User: The target is a ClpX-type ZB domain-containing protein from Bradyrhizobium: MTSDVICSFCRMEAQHVLAIVTAPDGAAAICDECVQVCVQAIAARSPEWLEKHRRFVGELGSSGGFQRE

The starting antibody Fv is: VH: EVQLVQSGAEVKKPGSSVKVSCKASGGSISDYLINWVRQAPGQGLEWMGGIVPVLDIINYAQKFQGRVTITADESTSTAYMELSSLRSEDTAVYFCARSHKDNFSYIDIWGQGTMVTVSS VL: QSVLTQPPSASGTPGLRVTISCSGSSSIIGRYYVNWYQHLPGTAPKLLIHSDDERPSGVPDRFSGSKSGTSASLAISGLQSEDEADYYCAAWVRNRFAIVFGGGTKLTVL

Structure prediction before any mutation:
């Protein structure tokens, strides 16, 4: 809707980040780089989660490398 | 006015650990990024790590990974930094520093610093 | 290396202007805000400039910041003897919640 959306983690406005994802009710948002921070935090707590996450990411695209594009 | 008040100077032997406290007087630490920065004699400022207590996000500089532990006690508005396996090179002034509430990209409040001396 | 590079020293004459540079990569200086801190020996560091060029209240307007490409700059006009201090540029790397400091510049007022 508006450029007033702010990342709930780093507090950066949408115009200063690559991408921002909002909760369905609009109560929270997270930017692309703070997603990376969350991955790092969860991975530090669970190697099993990180292994599953690497596989998931690999199925999305170039990261993890099974894609032809 | 919020102040970050750190624990007093310490003298430590090599191989031991030190734990420095940082209390937010008249304010909160829960939803802030709290940084730890040190300066060894004749050296520049060096970031060690940081914590956002309410998000339970803790990150360390690679140089200190495995030796540093950063924690927070939200009920007392106090952050802690513990550095283990001390060496003479760890002699430094250690600062805690709170980022701005609405923009984590910069520090707006610094603690007074804690001198840690590591000598045999 | 994503190291911020500053000259180790600088000097200036009272009443004149001095500039302190901070060089880095486009992936750091080109992507993230640059901040400047003043550090007087024996005290805590003090914020001078944040978000490339913003001056917090209480900082004299003779301090200014700028950024272009892979370089940032702190300018001090009307130089005074109390400006003799160490000056650090820094960037906050958002995807690490981490600060990268420049090596610092010792400013002497002659």
């Amino acid at each position: 809707m508006t450029s007033d959306v702010i990342c709930s983690f780093c507090r950066m406005e949408a115009q200063h980040v690559l991408a921002i994802v909002t909760a369905p009710d609009g109560a929270a948002a997270i930017c692309d780089e703070c997603v990376q921070v969350c991955v790092q935090a969860i991975a530090a707590r669970s190697p099993e989660w990180l292994e599953k996450h690497r596989r998931f990411v690999g199925e999305l695209g170039s990261s993890g490398g099974f894609q032809r594009e | 006015e919020v102040q970050l008040v750190q624990s007093g100077a310490e003298v430590k032997k090599p191989g031991s650990s030190v734990k420095v406290s940082c209390k937010a007087s008249g304010g909160s630490i829960s939803d802030y990024l709290i940084n730890w920065v040190r300066q060894a004699p004749g050296q520049g400022l060096e970031w060690m790590g940081g914590i956002v207590p309410v998000l339970d996000i803790i990150n360390y500089a690679q140089k200190f990974q495995g030796r540093v532990t950063i924690t927070a006690d939200e009920s007392t508005s106090t952050a802690y930094m513990e550095l283990s396996s001390l060496r003479s090179e760890d002699t430094a002034v250690y600062f805690c520093a709170r980022s701005h509430k609405d923009n984590f990209s910069y520090i707006d409040i610094w603690g007074q610093g804690t001198m840690v001396t590591v000598s045999s | 290396q994503s190291v911020l590079t500053q000259p180790p020293s600088a000097s200036g004459t009272p009443g004149l202007r001095v500039t302190i540079s901070c060089s880095g990569s486009s992936s750091i200086i080109g992507r993230y805000y640059v901040n400047w801190y003043q550090h007087l020996p024996g005290t805590a560091p003090k914020l001078l400039i944040h978000s490339d060029d913003e001056r917090p209240s209480g900082v004299p307007d003779r301090f200014s910041g700028s950024k272009s490409g892979t370089s940032a700059s702190l300018a001090i006009s009307g130089l005074q003897s109390e400006d003799e201090a160490d000056y650090y540029c820094a960037a906050w790397v958002r995807n690490r919640f981490a600060i990268v400091f420049g090596g610092g510049t010792k400013l002497t007022v002659l």

Where do they meet?

Expert: The site spans the target's F9 to M12 loop and helical residues including E33, C34, Q36, V37, Q40 and R45. All structures and outcomes here are computed predictions, plausible but untested by measurement. Numbering is sequential along each chain; binder residues are marked VH or VL, and unmarked ones are the target's.

User: VH N59 grazes V37 and Q40, and VH F104 rests against C10 and R11. How would N to D at position 59 and F to V at position 104 change the interaction?

Expert: They would greatly weaken it, the model predicts. No reliable pose emerges. Valine may be too small to replace the ring, but the added charge could also be responsible.

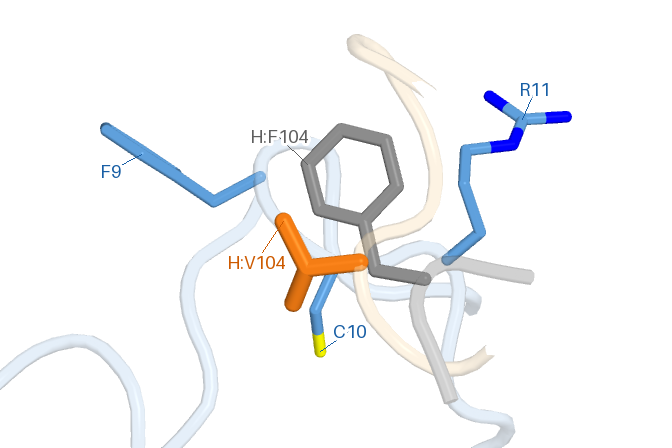
VH F to V at position 104 beside F9, C10 and R11, with the old side chain gray, the new orange and target residues blue. Throughout, dashed lines are the polar contacts of just the one model drawn; the text follows the consensus of the predictions, so the two can differ.

User: VL Y32 lies against E33 and hydrogen-bonds to it. What is the expected effect of Y to T at position 32, with F to Y at position 104 in VH?

Expert: Binding is expected to diminish sharply. This candidate has no dependable placement either. Threonine probably cannot reach E33, and the extra VH hydroxyl may fit poorly.

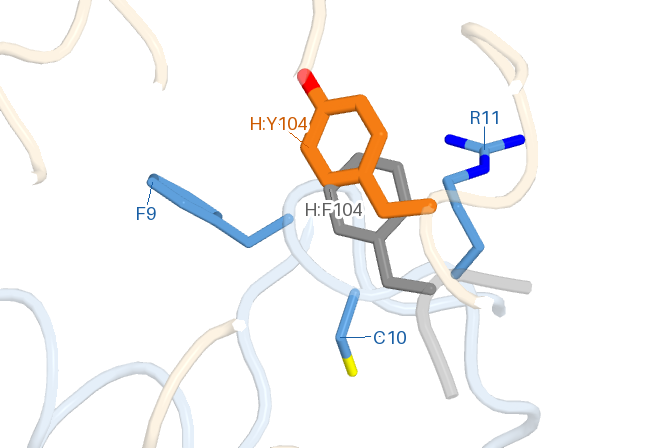
VH F to Y at position 104, with F9, C10 and R11.

User: VL Y33 sits against M12. Is binding better with Y to F at position 33 and Y to R at position 32, the E33 contact, both in VL?

Expert: No, predicted binding is far worse, and the pose is uncertain. Arginine complements E33 in charge but may not reproduce tyrosine's fit. The starting design remains the incumbent, the best so far.

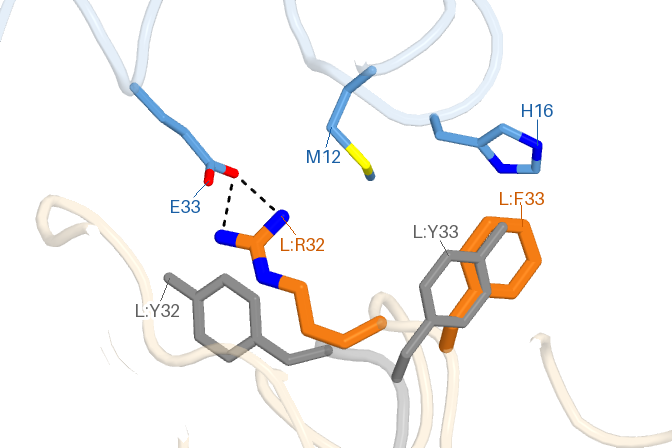
VL Y to F at position 33 and Y to R at position 32, with M12, H16 and E33.

User: VL R96 hydrogen-bonds to Q40, and VL F97 touches F9, C10, C34 and V37. Tell me whether R to K at position 96 and F to Y at position 97 leave binding better or worse.

Expert: Better, by prediction, so this becomes the incumbent. VL K96 only brushes V37 and Q40, VL Y97 keeps C34 and V37, and VH I57 loses F9. These thinner contacts don't explain the gain.

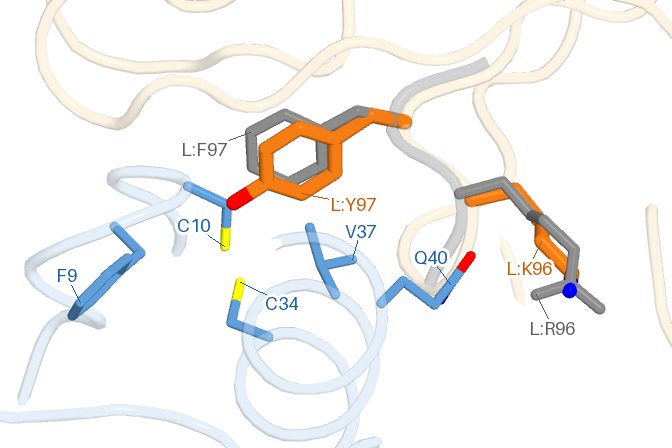
VL F to Y at position 97 and R to K at position 96, with F9, C10, C34, V37 and Q40.

User: How would Y to F at position 97 in VL, against C34 and V37, change the interaction by itself?

Expert: It would weaken it, as modelled, although the ring regains C10 and VH I57 regains F9. This isolates the hydroxyl as helpful, though the contacts don't show why.

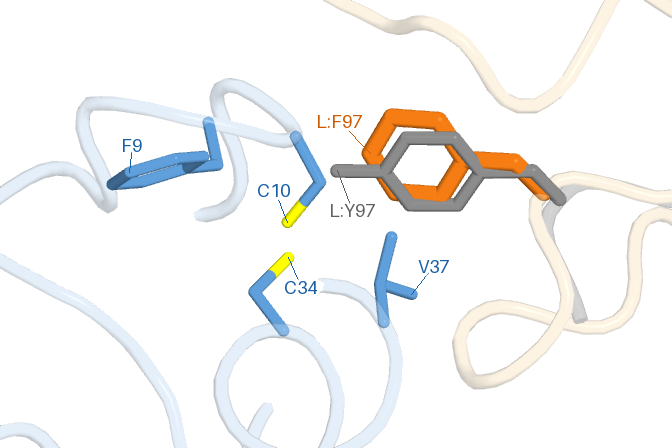
VL Y to F at position 97, with F9, C10, C34 and V37.

User: VH H100 has no lasting target contact. What is the expected effect of H to S at position 100?

Expert: It is expected to enhance binding, and the incumbent takes it on. Serine skims R11, and VH N103 now presses against R11. A smaller side chain may let CDR-H3 settle closer.

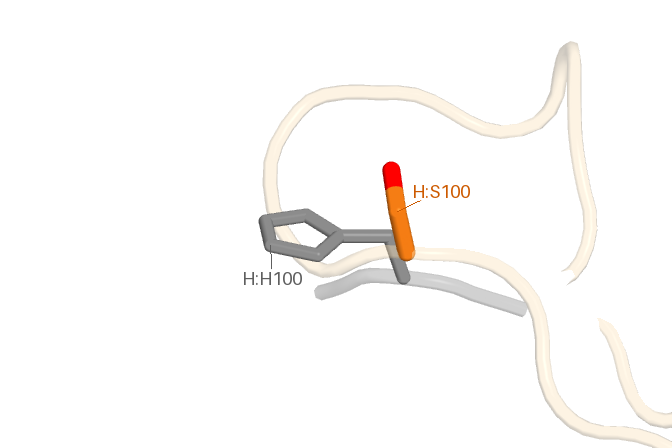
VH H to S at position 100, with no target residue near enough to draw.

User: VH D31 now makes a salt bridge and a backbone hydrogen bond with R11, while VL K96 brushes V37. Is binding better with D to E at position 31 and K to V at position 96?

Expert: No, worse in the prediction. Glutamate hardly reaches R11, VH K101 loses its backbone bond there, and valine only grazes V37 and Q40. The longer acid may spoil the pairing's geometry, though valine could share the blame.

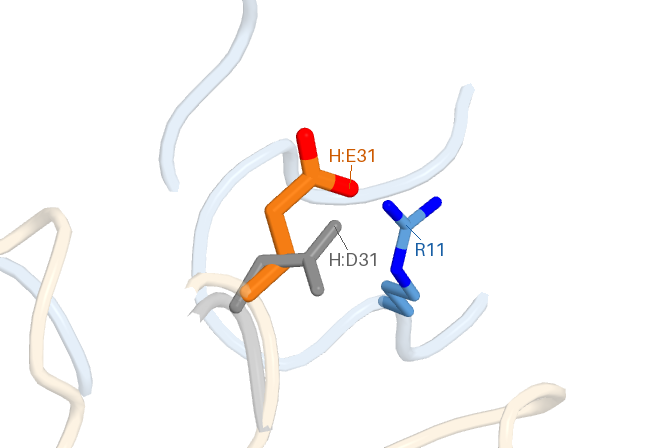
VH D to E at position 31, with R11.

User: VH S105 lightly touches M12, as VL R31 does E33. Tell me whether S to T at position 105 and R to P at position 31 improve or worsen binding.

Expert: They are predicted to worsen it. Threonine packs against M12, while proline loses E33. Removing a positive charge near that acid, or stiffening CDR-L1, may outweigh the added packing.

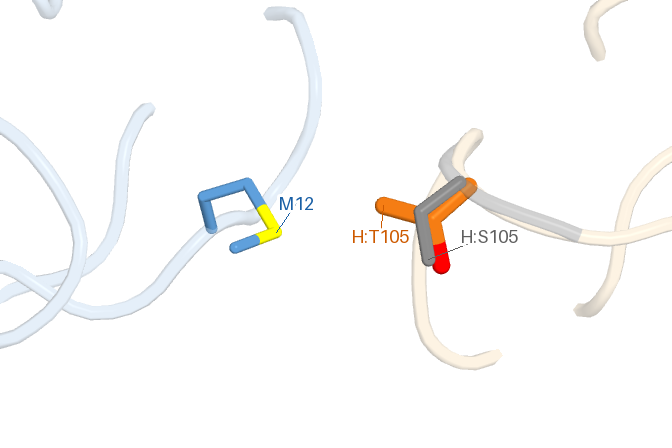
VH S to T at position 105, with M12.

User: VL R94 lies against C10 and forms a salt bridge with E33. How would R to L at position 94, with D to Y at position 31 in VH, the R11 partner, change the interaction?

Expert: The model says they would weaken it. Leucine still touches C10 and E33, tyrosine leaves R11, and VL W92 loses C10. Both salt bridges disappear, which likely accounts for the loss.

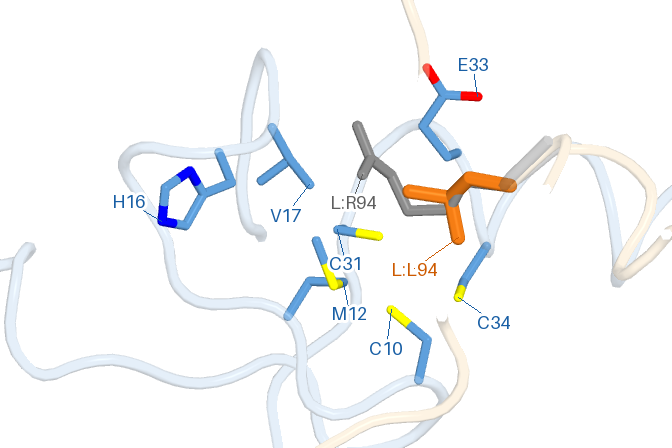
VL R to L at position 94, with C10, M12, H16, V17, C31, E33 and C34.

User: VH S105 skims M12; VL Y33 now contacts M12 and H16, hydrogen-bonding to the latter. What is the expected effect of S to A at position 105 and Y to F at position 33?

Expert: They are expected to enhance binding, and both enter the incumbent. Alanine still skims M12, and phenylalanine keeps both neighbours without the hydrogen bond. Less polar surroundings may suit methionine, though neither replacement can be credited alone.

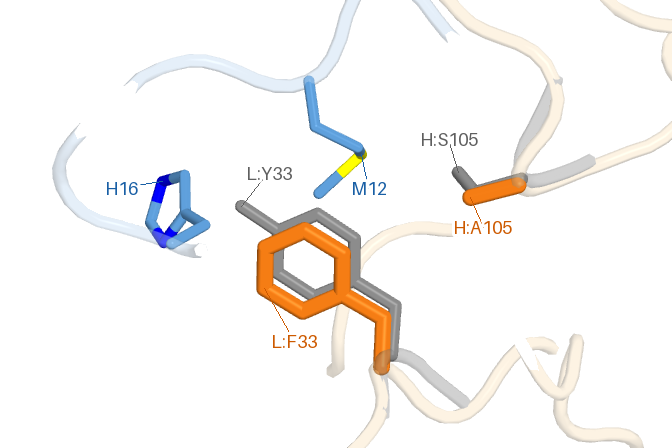
VL Y to F at position 33 and VH S to A at position 105, with M12 and H16.

User: VH F104 now covers F9 and C10, bonding backbone to backbone with C10. VL N95 hydrogen-bonds to Q36 and makes backbone bonds with E33 and Q40. Is binding better with F to P at position 104 and N to R at position 95?

Expert: No, it is predicted to be much worse. Proline, which has no backbone NH, loses the C10 bond and F9, while arginine keeps only E33. VH N103 also leaves R11 and M12. New packing elsewhere, on R45 and M12, apparently cannot compensate.

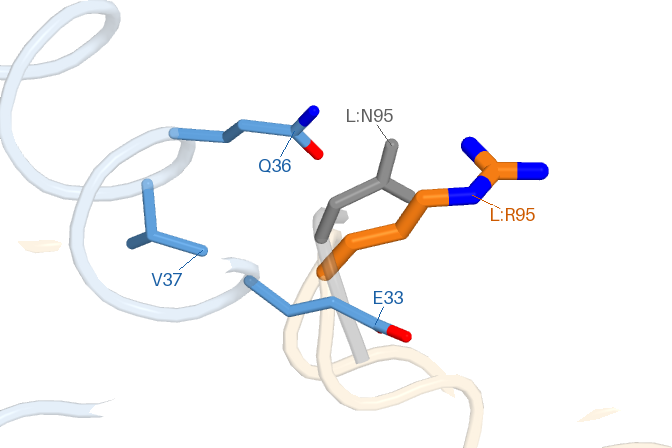
VL N to R at position 95, with E33, Q36 and V37.

User: VH D102 just grazes R11. Tell me whether D to P at position 102 leaves binding better or worse than the incumbent's.

Expert: Far worse, as computed. Proline still grazes R11, but VL R94 loses a hydrogen bond to the H16 backbone. Lost charge or a constrained CDR-H3 may be responsible.

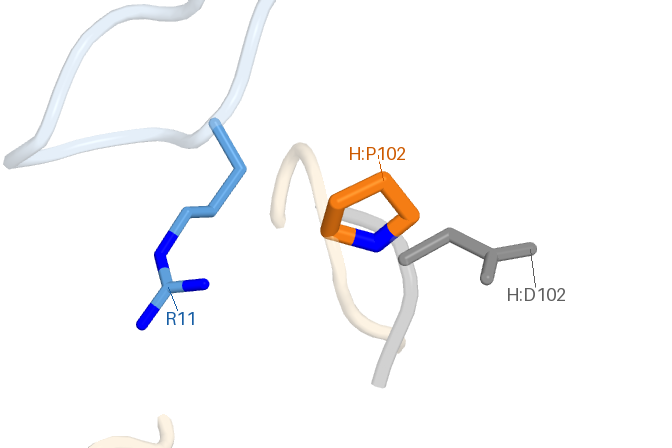
VH D to P at position 102, with R11.

User: VL Y32 bonds to E33, and VL Y97 meets C34 and V37. How would Y to F at both positions, 32 and 97, change the interaction?

Expert: They would weaken it severely in the model, leaving no credible pose. Removing the VL Y97 hydroxyl already hurts alone, and losing the E33 hydrogen bond probably adds to that.

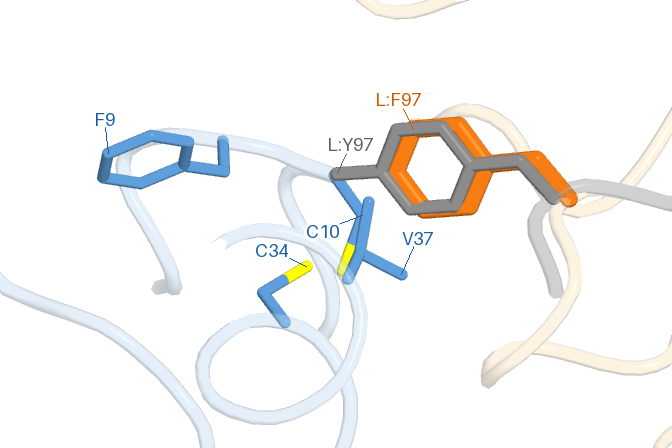
VL Y to F at position 97, with F9, C10, C34 and V37.

User: What is the expected effect of N to D at position 95 in VL, which contacts E33, Q36 and Q40?

Expert: It is expected to diminish binding greatly. The backbone bonds survive, but the Q36 contact goes, and a negative charge sits beside E33. Repulsion is a likely cause.

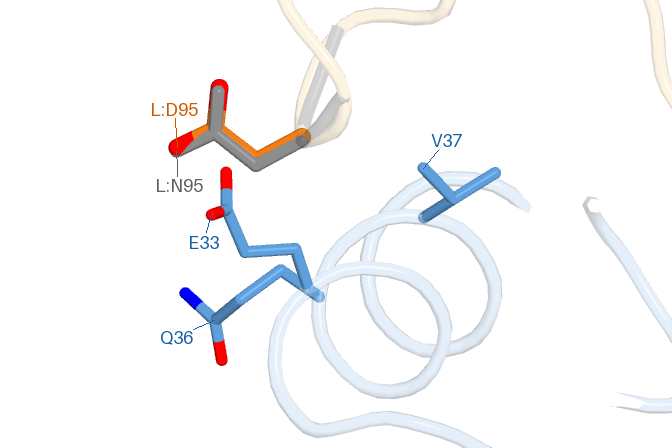
VL N to D at position 95, with E33, Q36 and V37.

User: VH N103 rests on R11 and M12, and VL Y32 on E33. Is binding better with N to V at position 103 and Y to R at position 32?

Expert: No, far worse by prediction, with no trustworthy pose. Every candidate replacing VL Y32 ends this way, which implicates it, although each carries another replacement too.

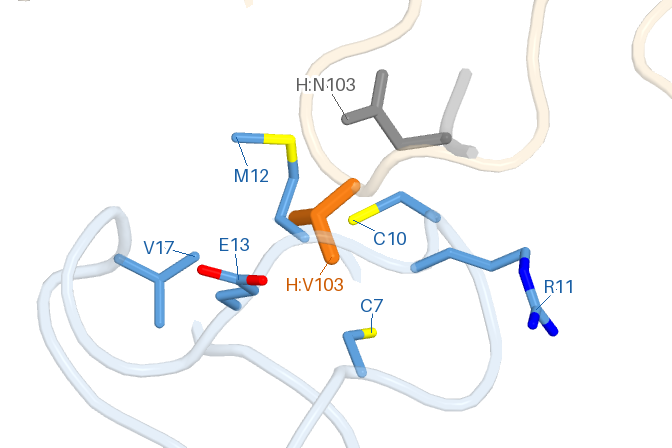
VH N to V at position 103, overlaid on the earlier design's pose, with C7, C10, R11, M12, E13 and V17.

User: VH A105 skims M12, and VL Y97 touches C34 and V37. Tell me whether A to S at position 105 and Y to F at position 97 help or hurt binding.

Expert: They hurt predicted binding considerably. Serine still skims M12, and phenylalanine adds C10. The drop exceeds that from the VL replacement alone, hinting that alanine matters, though the incumbent has changed since.

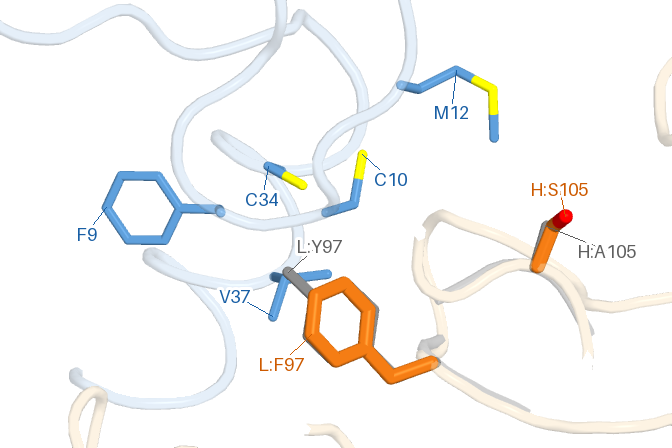
VL Y to F at position 97 and VH A to S at position 105, with F9, C10, M12, C34 and V37.

User: VH D102 grazes R11, and VL F33 lies against M12 and H16. How would D to V at position 102 and F to S at position 33 change the interaction?

Expert: They would weaken it, the model suggests. Valine still grazes R11, but serine loses both neighbours, VH I57 leaves F9, and VL R94 drops its H16 bond. The missing ring probably leaves a gap, and the lost acid may also count.

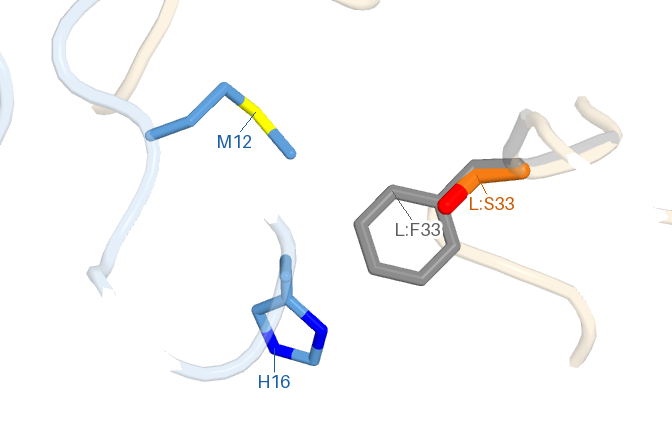
VL F to S at position 33, with M12 and H16.

User: VL N95 bonds to E33, Q36 and Q40, and VL Y97 covers C34 and V37. What is the expected effect of N to A at position 95 and Y to N at position 97?

Expert: Binding is expected to diminish steeply, and no convincing pose forms. Removing both an amide and a ring likely strips away much of the hold on this helix.

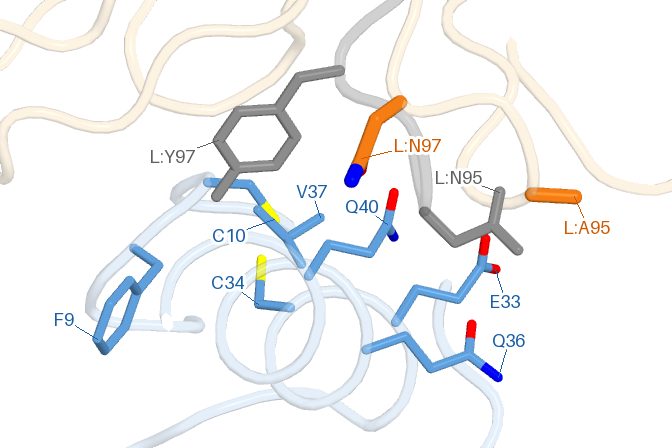
VL N to A at position 95 and Y to N at position 97, overlaid on the earlier design's pose, with F9, C10, E33, C34, Q36, V37 and Q40.

User: Which design is best overall?

Expert: The incumbent, carrying VH S100 and A105 with VL F33, K96 and Y97. It has a confidently modelled interface and far better predicted binding than the start.

Its sequence is: VH: EVQLVQSGAEVKKPGSSVKVSCKASGGSISDYLINWVRQAPGQGLEWMGGIVPVLDIINYAQKFQGRVTITADESTSTAYMELSSLRSEDTAVYFCARSSKDNFAYIDIWGQGTMVTVSS VL: QSVLTQPPSASGTPGLRVTISCSGSSSIIGRYFVNWYQHLPGTAPKLLIHSDDERPSGVPDRFSGSKSGTSASLAISGLQSEDEADYYCAAWVRNKYAIVFGGGTKLTVL

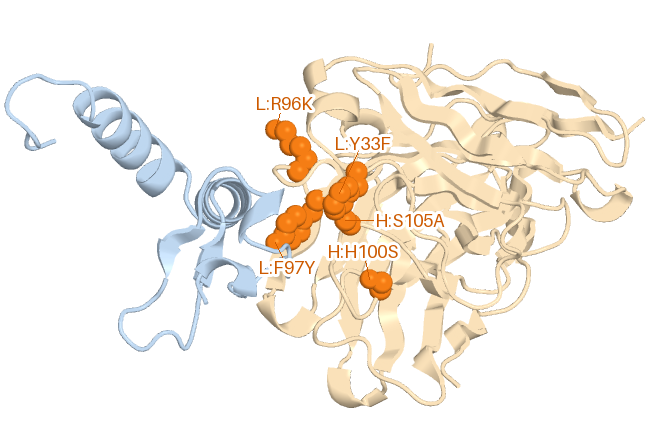
The final complex, with the target pale blue, the binder pale orange and side chains that differ from the start as orange spheres.

User: What does this target want from a binder?

Expert: Around E33 and Q36, the predictions favor hydrogen-bond donors and positive charge: VL Y32, R94 and the neutral amide of N95. They favor aromatic rings on the nonpolar patches, with VH F104 on F9 and C10, VL W92 on C10, VL F33 on M12 and H16, and VL Y97, hydroxyl included, on C34 and V37. VH L55 and I57 also cover F9, and VH D56 pairs with R45, though no candidate tests these.

In CDR-H3 they favor small residues, VH S100 and probably A105, while retaining VH D102 and N103 near R11. They disfavor an acid beside E33, proline at VH position 102 and possibly 104, and replacements that shrink the rings or remove salt bridges.